# Mutating a minibinder against a bacterial DUF1326 domain-containing protein

The starting design was a 67-residue minibinder that laid a three-stranded sheet against a bacterial DUF1326 domain-containing protein.

Target sequence: MKRRIFTKGLISALAAAPVLSGVSSLVSAQGQRWSLVADLAECCSCEIPCPCNFGRPTELRCDGNRLIQIREGQFEGEDLAGISFLVTFLMGNWTRIHIDDSMSDAQFATFEKMFPVAFAGFDRLARSKERVSLNVVRTDSTITFTVPESSVEMKLIPGLGGEPIVINGLPNPAYHEYVQYESVNHRHESADATWTYSGTNGFTSVMRVSG

Starting binder sequence: DIDRTVRNLKKKLNLTDKSAEDLREFLEEMVEEVGEHPIPAWFNIPGKGRLLVVLYPSGKMNFWFRK

In silico complex, binder last:
Amino acid sequence: MKRRIFTKGLISALAAAPVLSGVSSLVSAQGQRWSLVADLAECCSCEIPCPCNFGRPTELRCDGNRLIQIREGQFEGEDLAGISFLVTFLMGNWTRIHIDDSMSDAQFATFEKMFPVAFAGFDRLARSKERVSLNVVRTDSTITFTVPESSVEMKLIPGLGGEPIVINGLPNPAYHEYVQYESVNHRHESADATWTYSGTNGFTSVMRVSG
Amino acid sequence: DIDRTVRNLKKKLNLTDKSAEDLREFLEEMVEEVGEHPIPAWFNIPGKGRLLVVLYPSGKMNFWFRK
Repeated sequence: MKRRIFTKGLISALAAAPVLSGVSSLVSAQGQRWSLVADLAECCSCEIPCPCNFGRPTELRCDGNRLIQIREGQFEGEDLAGISFLVTFLMGNWTRIHIDDSMSDAQFATFEKMFPVAFAGFDRLARSKERVSLNVVRTDSTITFTVPESSVEMKLIPGLGGEPIVINGLPNPAYHEYVQYESVNHRHESADATWTYSGTNGFTSVMRVSG
Repeated sequence: DIDRTVRNLKKKLNLTDKSAEDLREFLEEMVEEVGEHPIPAWFNIPGKGRLLVVLYPSGKMNFWFRK
């Protein structure tokens, strides 16, 4: 896209909860316009389905890994399409940011400008940000994504009729087309934590936000 | 329609009369609680497992059974 001023999705209302969105309207809104659509894939420690996604934030602890692959968007006229990263998190406490090293230097520079604004909640809690190998494999019924510190395999949960459980109308308006998954093997190992989960919550969703 | 839903689930999951009636009461309570957003809840089926119910404001439901 050649035109940075072509941003029509002007008004944004952003949820502040880091796990739910990791997106906020910050000081950058003072003369900056940005928007994005991202494909999300996540596993966390919660029982299926994670209460935070349904407006029931009574969980004391939620730790997980969220893959964020930007489908389209712009930040101050710079194209966001193709930016890909994984956020390891302990909700409300810390994050570790894994940036796809297959991105060009130009994409990485754009990421660096966008991330503190569009994902301020994740950025504020970040204990590391590193460009790493990020591998994603998708089939009709499974998603696997891996960085050096984390590995996630999750499988689609078929409803009783065999169809995916697709949920719209969630309390956070940024999240659309929530699809229920279950962790098959979810592993993390770093200086900040070690965990392994199976049979816990996983999901995909389409995030649409602007600021 | 809760009546049809309970009849279908009773057959599909081979529920006892007691579990089917408990399921009816459970779904009726969910209908009374649902507001503007979908709600999930687990229903325990003695001797068989657990049933996840996702109820939408429209009355639509999704189900997932876990042993």

The binder's Pro40, Trp42, Leu52 and Trp64 covered a hydrophobic patch around target Ile48 and Pro49, while Arg50 and Arg66 formed salt bridges with target Glu47 and Glu182. Other contacts followed the target from Ile157 to Pro171. Every structure and binding effect described here was computed, and none was measured.

## The binder loop and salt bridges

The first variant changed histidine 37 to glutamine, proline 38 to glutamate and arginine 66 to histidine. The two loop residues had touched target Ile167 and Gly169 through Pro171, and Arg66 had paired with target Glu182. In prediction, it greatly underperformed its parent, the starting design. No reliable pose emerged, perhaps because loop rigidity and a salt bridge were sacrificed together.

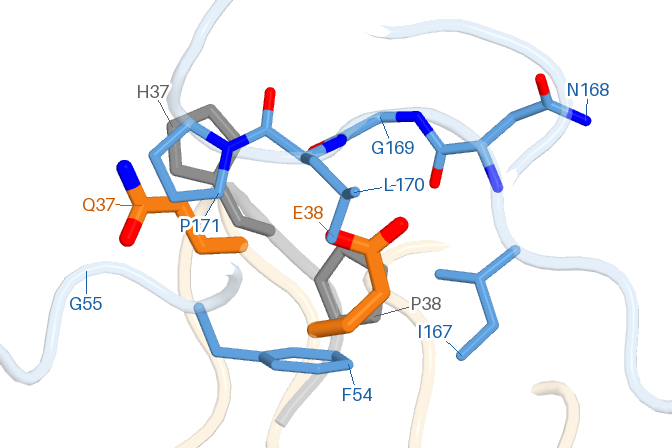
Glu38 and Gln37 overlaid on the parent's pose near target Ile167 and Gly169, with old side chains gray, new ones orange and target residues blue. Only one of the repeated predictions is pictured each time, with dashes for its possible hydrogen bonds; the text counts only contacts that most of the models share.

Next came lysine 12 to methionine, histidine 37 to serine and arginine 66 to serine, at positions touching target Leu160, Pro171 and Glu182, respectively. With these applied, predicted binding was sharply reduced. The binder could not be placed confidently; serine was plausibly too short to replace either the ring or the salt bridge.

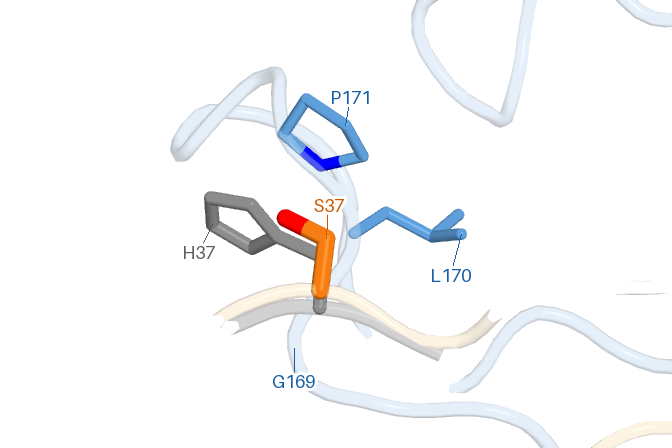
Ser37 overlaid on the parent's pose beside target Gly169, Leu170 and Pro171.

## The first strand and its surroundings

Serine 19 to aspartate and phenylalanine 43 to isoleucine altered two residues without steady target contacts. Binding was predicted to be far poorer. No dependable pose resulted, which the parent's contacts did not explain.

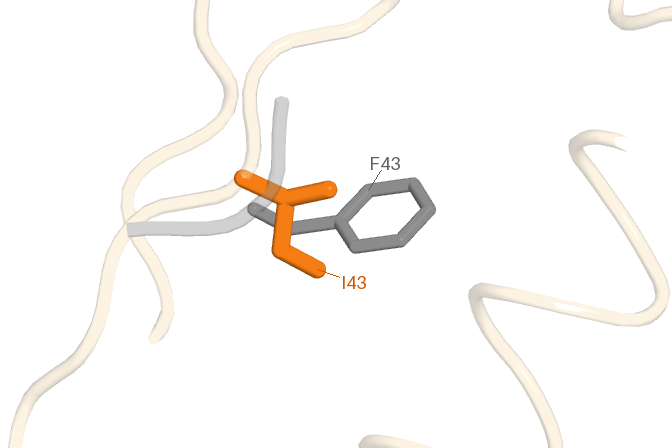
Ile43 overlaid on the parent's pose, with no target residue close enough to draw.

Proline 40 to leucine and tryptophan 42 to arginine replaced a proline resting on target Pro49 and Phe54 and an indole hydrogen-bonded to the target Ile48 backbone. By the model's reckoning, this variant bound more weakly than the parent. Leu40 additionally reached target Ile167 and Arg42 paired with target Glu47, but these gains apparently did not repay losing the indole and packing elsewhere.

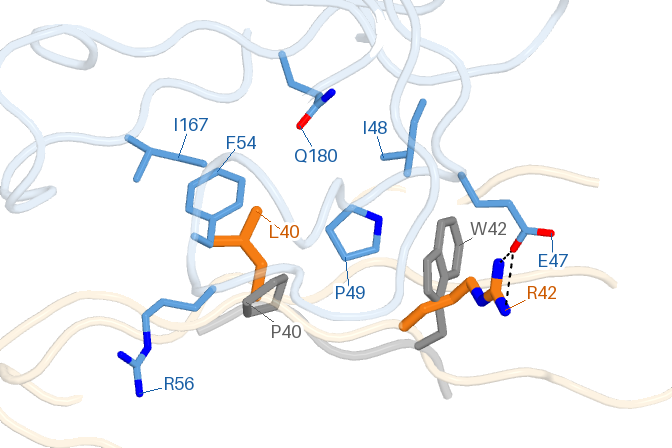
Leu40 and Arg42 among target Glu47, Ile48, Pro49 and Phe54.

Alanine 41 to glycine accompanied phenylalanine 43 to isoleucine; neither old residue had steadily touched the target. This variant was a stronger predicted binder and became the parent. Ile43 met target Met1 and Arg3, and binder Asp22 and Phe26 also engaged that N-terminal segment. The added surface may have outweighed losses that included Trp42's hydrogen bond to target Ile48.

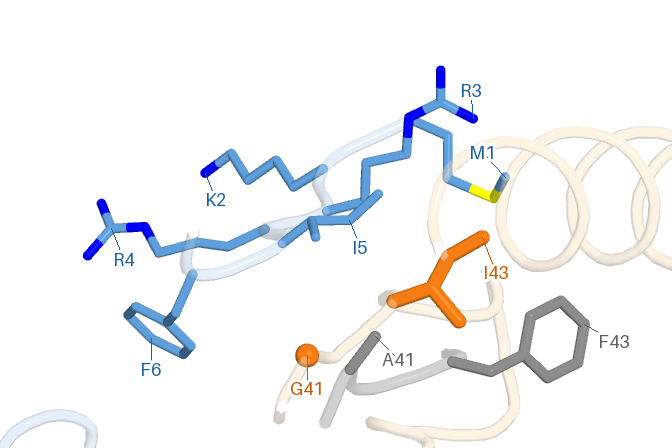
Ile43 and Gly41 beside target Met1 through Phe6.

Leucine 9 to glutamate, phenylalanine 26 to serine and isoleucine 39 to threonine followed. Leu9 had grazed target Leu160, Phe26 had met target Arg3 and Ile5, and Ile39 had leaned on target Arg56. The modelled binder fell far short of the parent. Its placement was uncertain, possibly because three polar replacements weakened the binder's own packing.

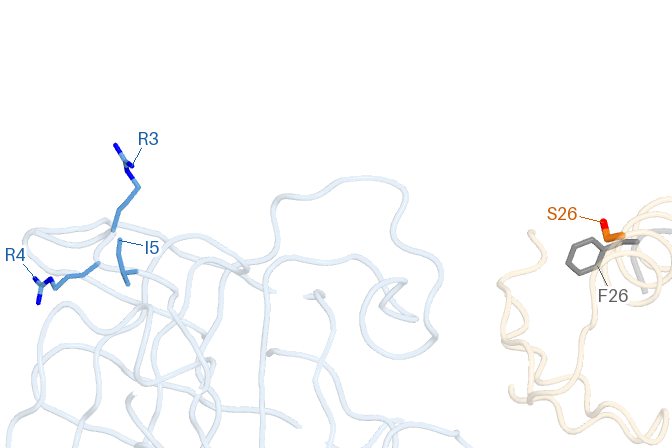
The Phe26-to-serine mutation near target Arg3, Arg4 and Ile5.

## The second and third strands

Serine 19 to aspartate was paired with tyrosine 56 to histidine. Ser19 had lacked steady contacts, while Tyr56 had touched target Ile167 and hydrogen-bonded to the target Val166 backbone. With both applied, computed binding was enhanced, and both were kept. Asp19 reached target Met1, and His56 retained the packing without the hydrogen bond. Binder Pro38 regained target Ile167, which may have helped.

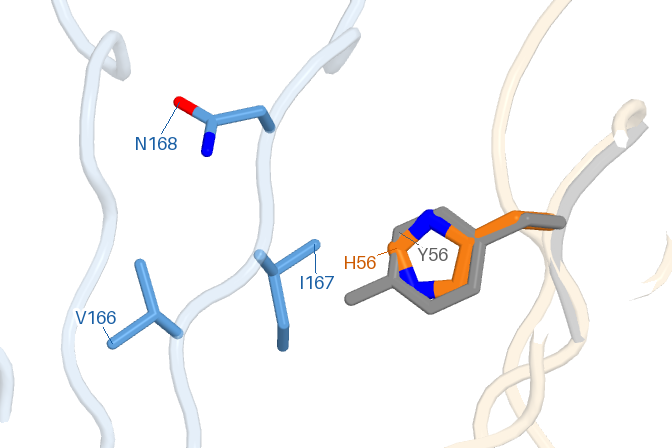
The Tyr56-to-histidine mutation beside target Val166, Ile167 and Asn168.

Aspartate 19 to serine, isoleucine 43 to lysine and phenylalanine 65 to leucine altered two contacts with the target's N-terminus and one with target Leu160. Binding was expected to be better, and this variant became the parent. The N-terminal contacts disappeared and Leu65 only brushed target Leu160, but Trp42 recovered its hydrogen bond to target Ile48. The N-terminus therefore seemed dispensable.

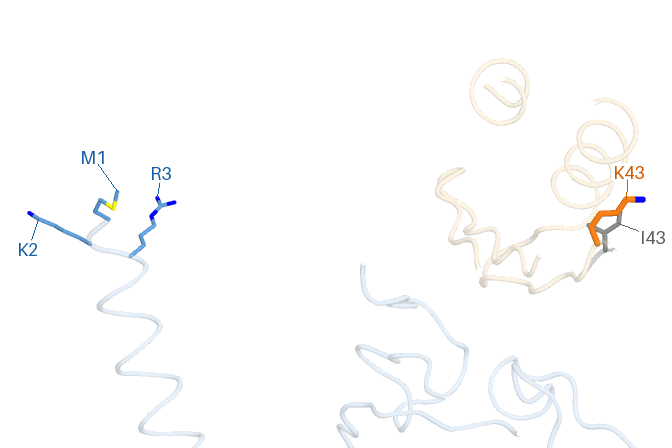
The Ile43-to-lysine mutation with target Met1, Lys2 and Arg3.

Asparagine 62 to tryptophan and phenylalanine 63 to serine replaced residues lying against target Ile165 and Leu160, respectively. The model rated this variant much weaker than the parent. Both contacts persisted, including position 63's backbone hydrogen bond, but His56 lost target Ile167. Tryptophan may have crowded its neighbours, or serine may have left a cavity.

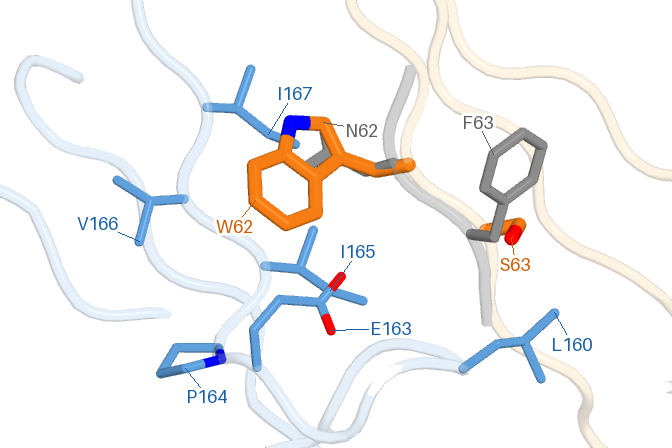
Trp62 and Ser63 near target Leu160, Ile165 and Ile167.

Arginine 50 to glutamine and phenylalanine 63 to valine changed the partners of target Glu47 and Leu160. The variant was a weaker predicted binder. Val63 kept its packing and backbone hydrogen bond, whereas Gln50 made no lasting contact and Trp64 left target Ile48. The missing salt bridge was one plausible cost.

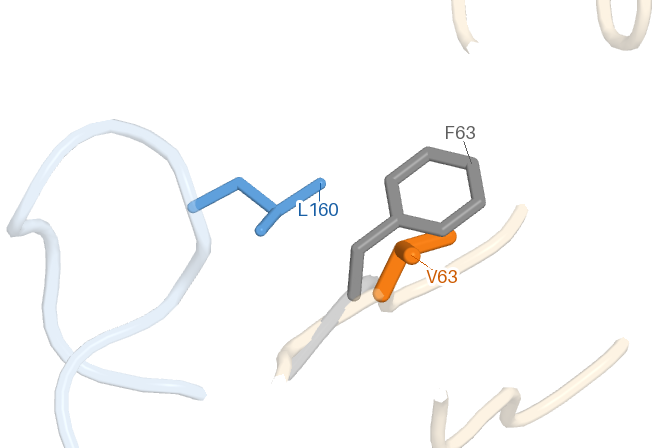
The Phe63-to-valine mutation beside target Leu160.

## The hydrophobic contacts around target Leu160 and Pro49

Leucine 9 to glycine, leucine 13 to valine and leucine 52 to isoleucine changed two helix residues beside target Leu160 and a strand residue on target Pro49. The binder bearing them greatly underperformed the parent in prediction. Ile52 added target Ile48 and Val13 held its contact, but Lys12 lost target Leu160 and Trp42 lost its hydrogen bond. Glycine may have loosened the helix.

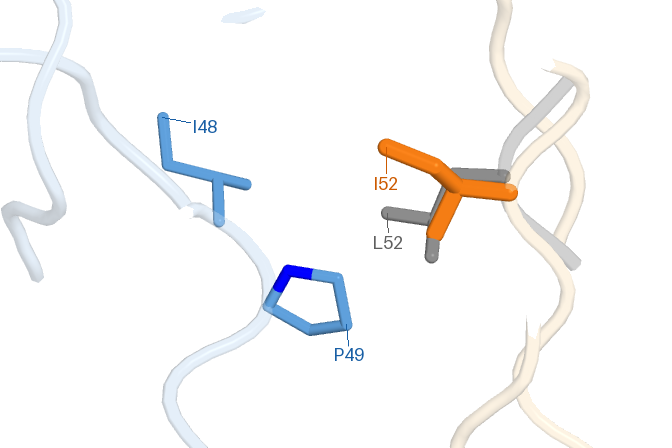
The Leu52-to-isoleucine mutation beside target Ile48 and Pro49.

Glutamate 36 to tyrosine, histidine 56 to arginine and phenylalanine 63 to isoleucine came together. Glu36 had skimmed target Gly169, and the two rings had touched target Ile167 and Leu160. With these applied, modelled binding dropped steeply. No convincing pose remained, leaving the loss of ring packing as only a possible explanation.

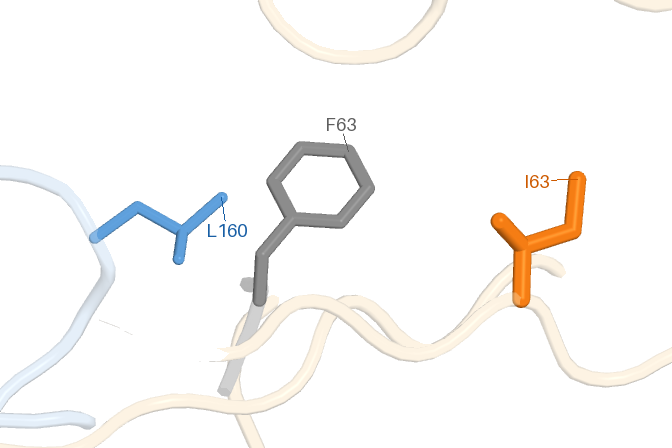
Ile63 overlaid on the parent's pose beside target Leu160.

Isoleucine 39 to aspartate and tryptophan 64 to valine replaced a contact with target Arg56 and a ring spanning target Ile48, Ile157 and Ile165. Binding was predicted to be much poorer. The binder shifted and its loop lost contacts. Asp39 formed no steady salt bridge, and Val64 reached only target Ile157, probably being too small to bridge the three isoleucines.

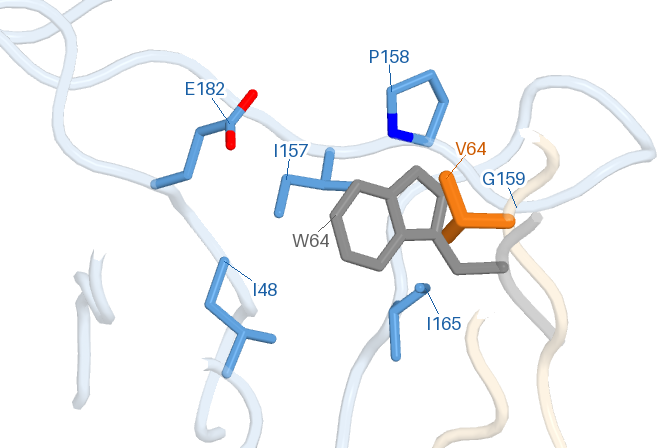
The Trp64-to-valine mutation among target Ile48, Ile157 and Ile165.

Leucine 13 to serine and isoleucine 39 to alanine shortened side chains resting on target Leu160 and Arg56. By the model's estimate, the variant bound far more weakly than the parent. Both contacts became glancing, suggesting that these positions needed nonpolar bulk.

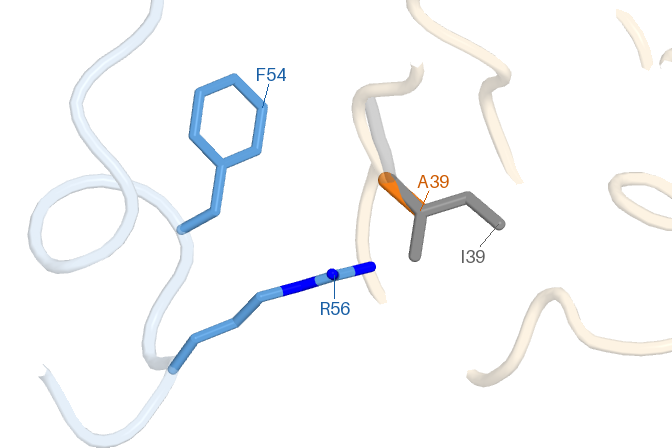
The Ile39-to-alanine mutation near target Phe54 and Arg56.

## The rim of the interface

Histidine 37 to phenylalanine, proline 38 to arginine and arginine 50 to tyrosine altered the loop against target Gly169 and the partner of target Glu47. This variant was a much weaker predicted binder. It had no trustworthy pose, perhaps because phenylalanine could not supply histidine's hydrogen bond, nor tyrosine arginine's charge.

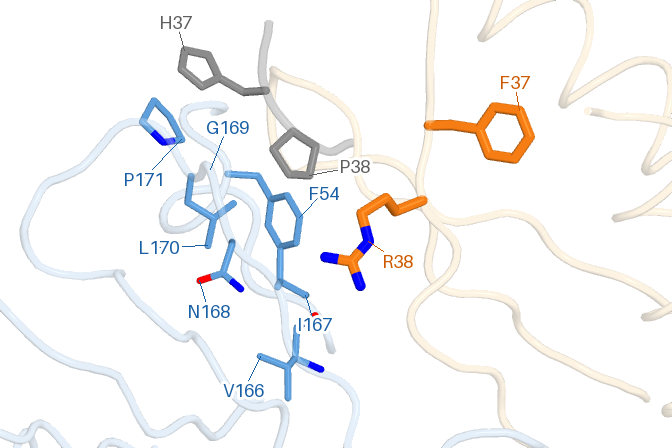
Arg38 and Phe37 overlaid on the parent's pose near target Ile167, Gly169 and Pro171.

Lysine 12 to arginine, isoleucine 39 to arginine and proline 40 to alanine changed contacts with target Leu160, Arg56 and the Pro49–Phe54 patch, respectively. The computed binder underperformed the parent. Arg12 added a hydrogen bond to the target Leu160 backbone and Ala40 kept its partners, but Arg39 left target Arg56, possibly through charge repulsion.

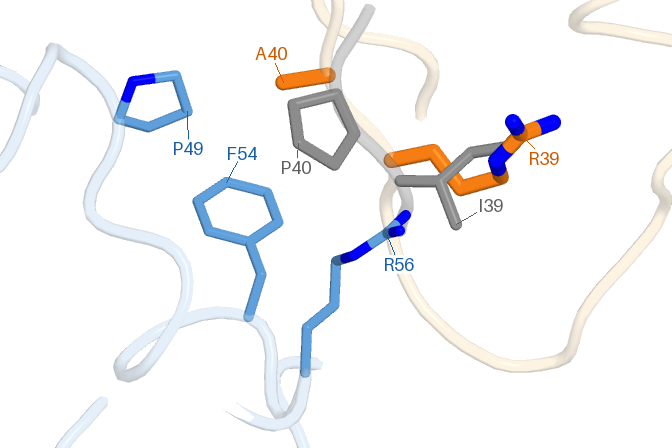
Ala40 and Arg39 beside target Pro49, Phe54 and Arg56.

Arginine 50 to glycine and leucine 65 to phenylalanine replaced the partner of target Glu47 and a light contact with target Leu160. With both applied, predicted binding was greatly reduced, and the pose was unresolved. Earlier parents had tolerated Phe65, so suspicion fell on the lost charge and added flexibility at position 50, although that mutation was not isolated.

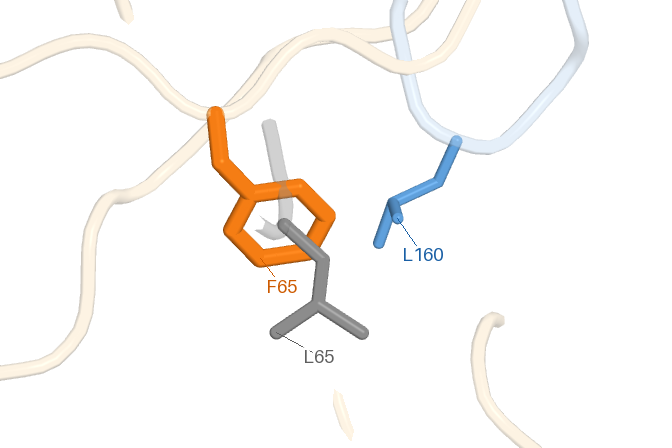
Phe65 overlaid on the parent's pose beside target Leu160.

Lysine 12 to leucine, valine 54 to tryptophan and phenylalanine 63 to glutamine were combined. Val54 had touched target Ile167, and the others target Leu160. Binding was expected to be far poorer. The model found no clear placement; crowding at position 54 or lost aromatic packing at 63 could have contributed.

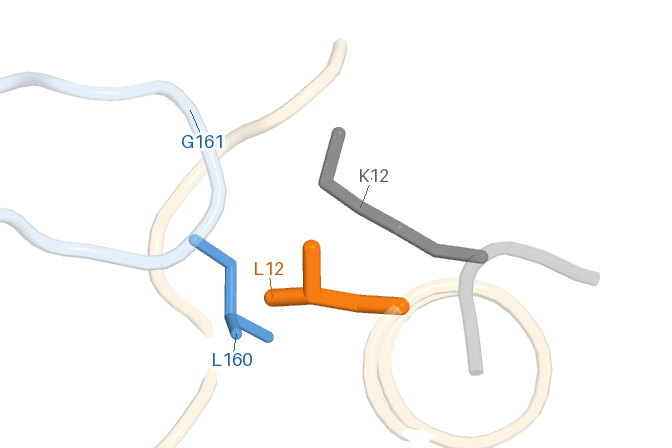
Leu12 overlaid on the parent's pose near target Leu160 and Gly161.

## The whole interface

The best design carried alanine 41 to glycine, phenylalanine 43 to lysine, tyrosine 56 to histidine and phenylalanine 65 to leucine. It was predicted to bind far better than the start, with a confidently modelled interface.

Final binder sequence: DIDRTVRNLKKKLNLTDKSAEDLREFLEEMVEEVGEHPIPGWKNIPGKGRLLVVLHPSGKMNFWLRK

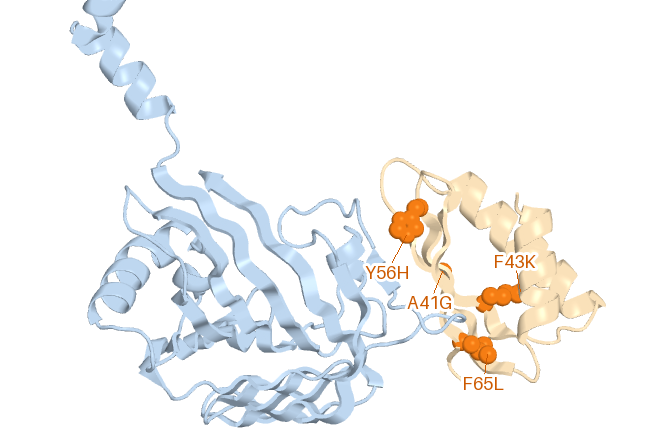
The final complex, with the target pale blue, the binder pale orange and side chains differing from the start as orange spheres.

Because mutations came in groups, preferences at single positions remained inferences. The predictions favored Trp42 and Trp64 around target Ile48, Pro40 and Leu52 on target Pro49, and Pro38, Val54 and His56 on target Ile167. They favored nonpolar bulk from Leu13 and Phe63 at target Leu160, and from Ile39 at target Arg56.

The preferred polar anchors were Arg50 and Arg66 opposite target Glu47 and Glu182, plus hydrogen bonds to the target backbone from His37, Trp42 and the main chain of residue 63. Overall, the predictions favored adjusting peripheral positions while avoiding smaller or charged replacements for the hydrophobic contacts, removal of either arginine, and changes to the His37–Pro38 loop.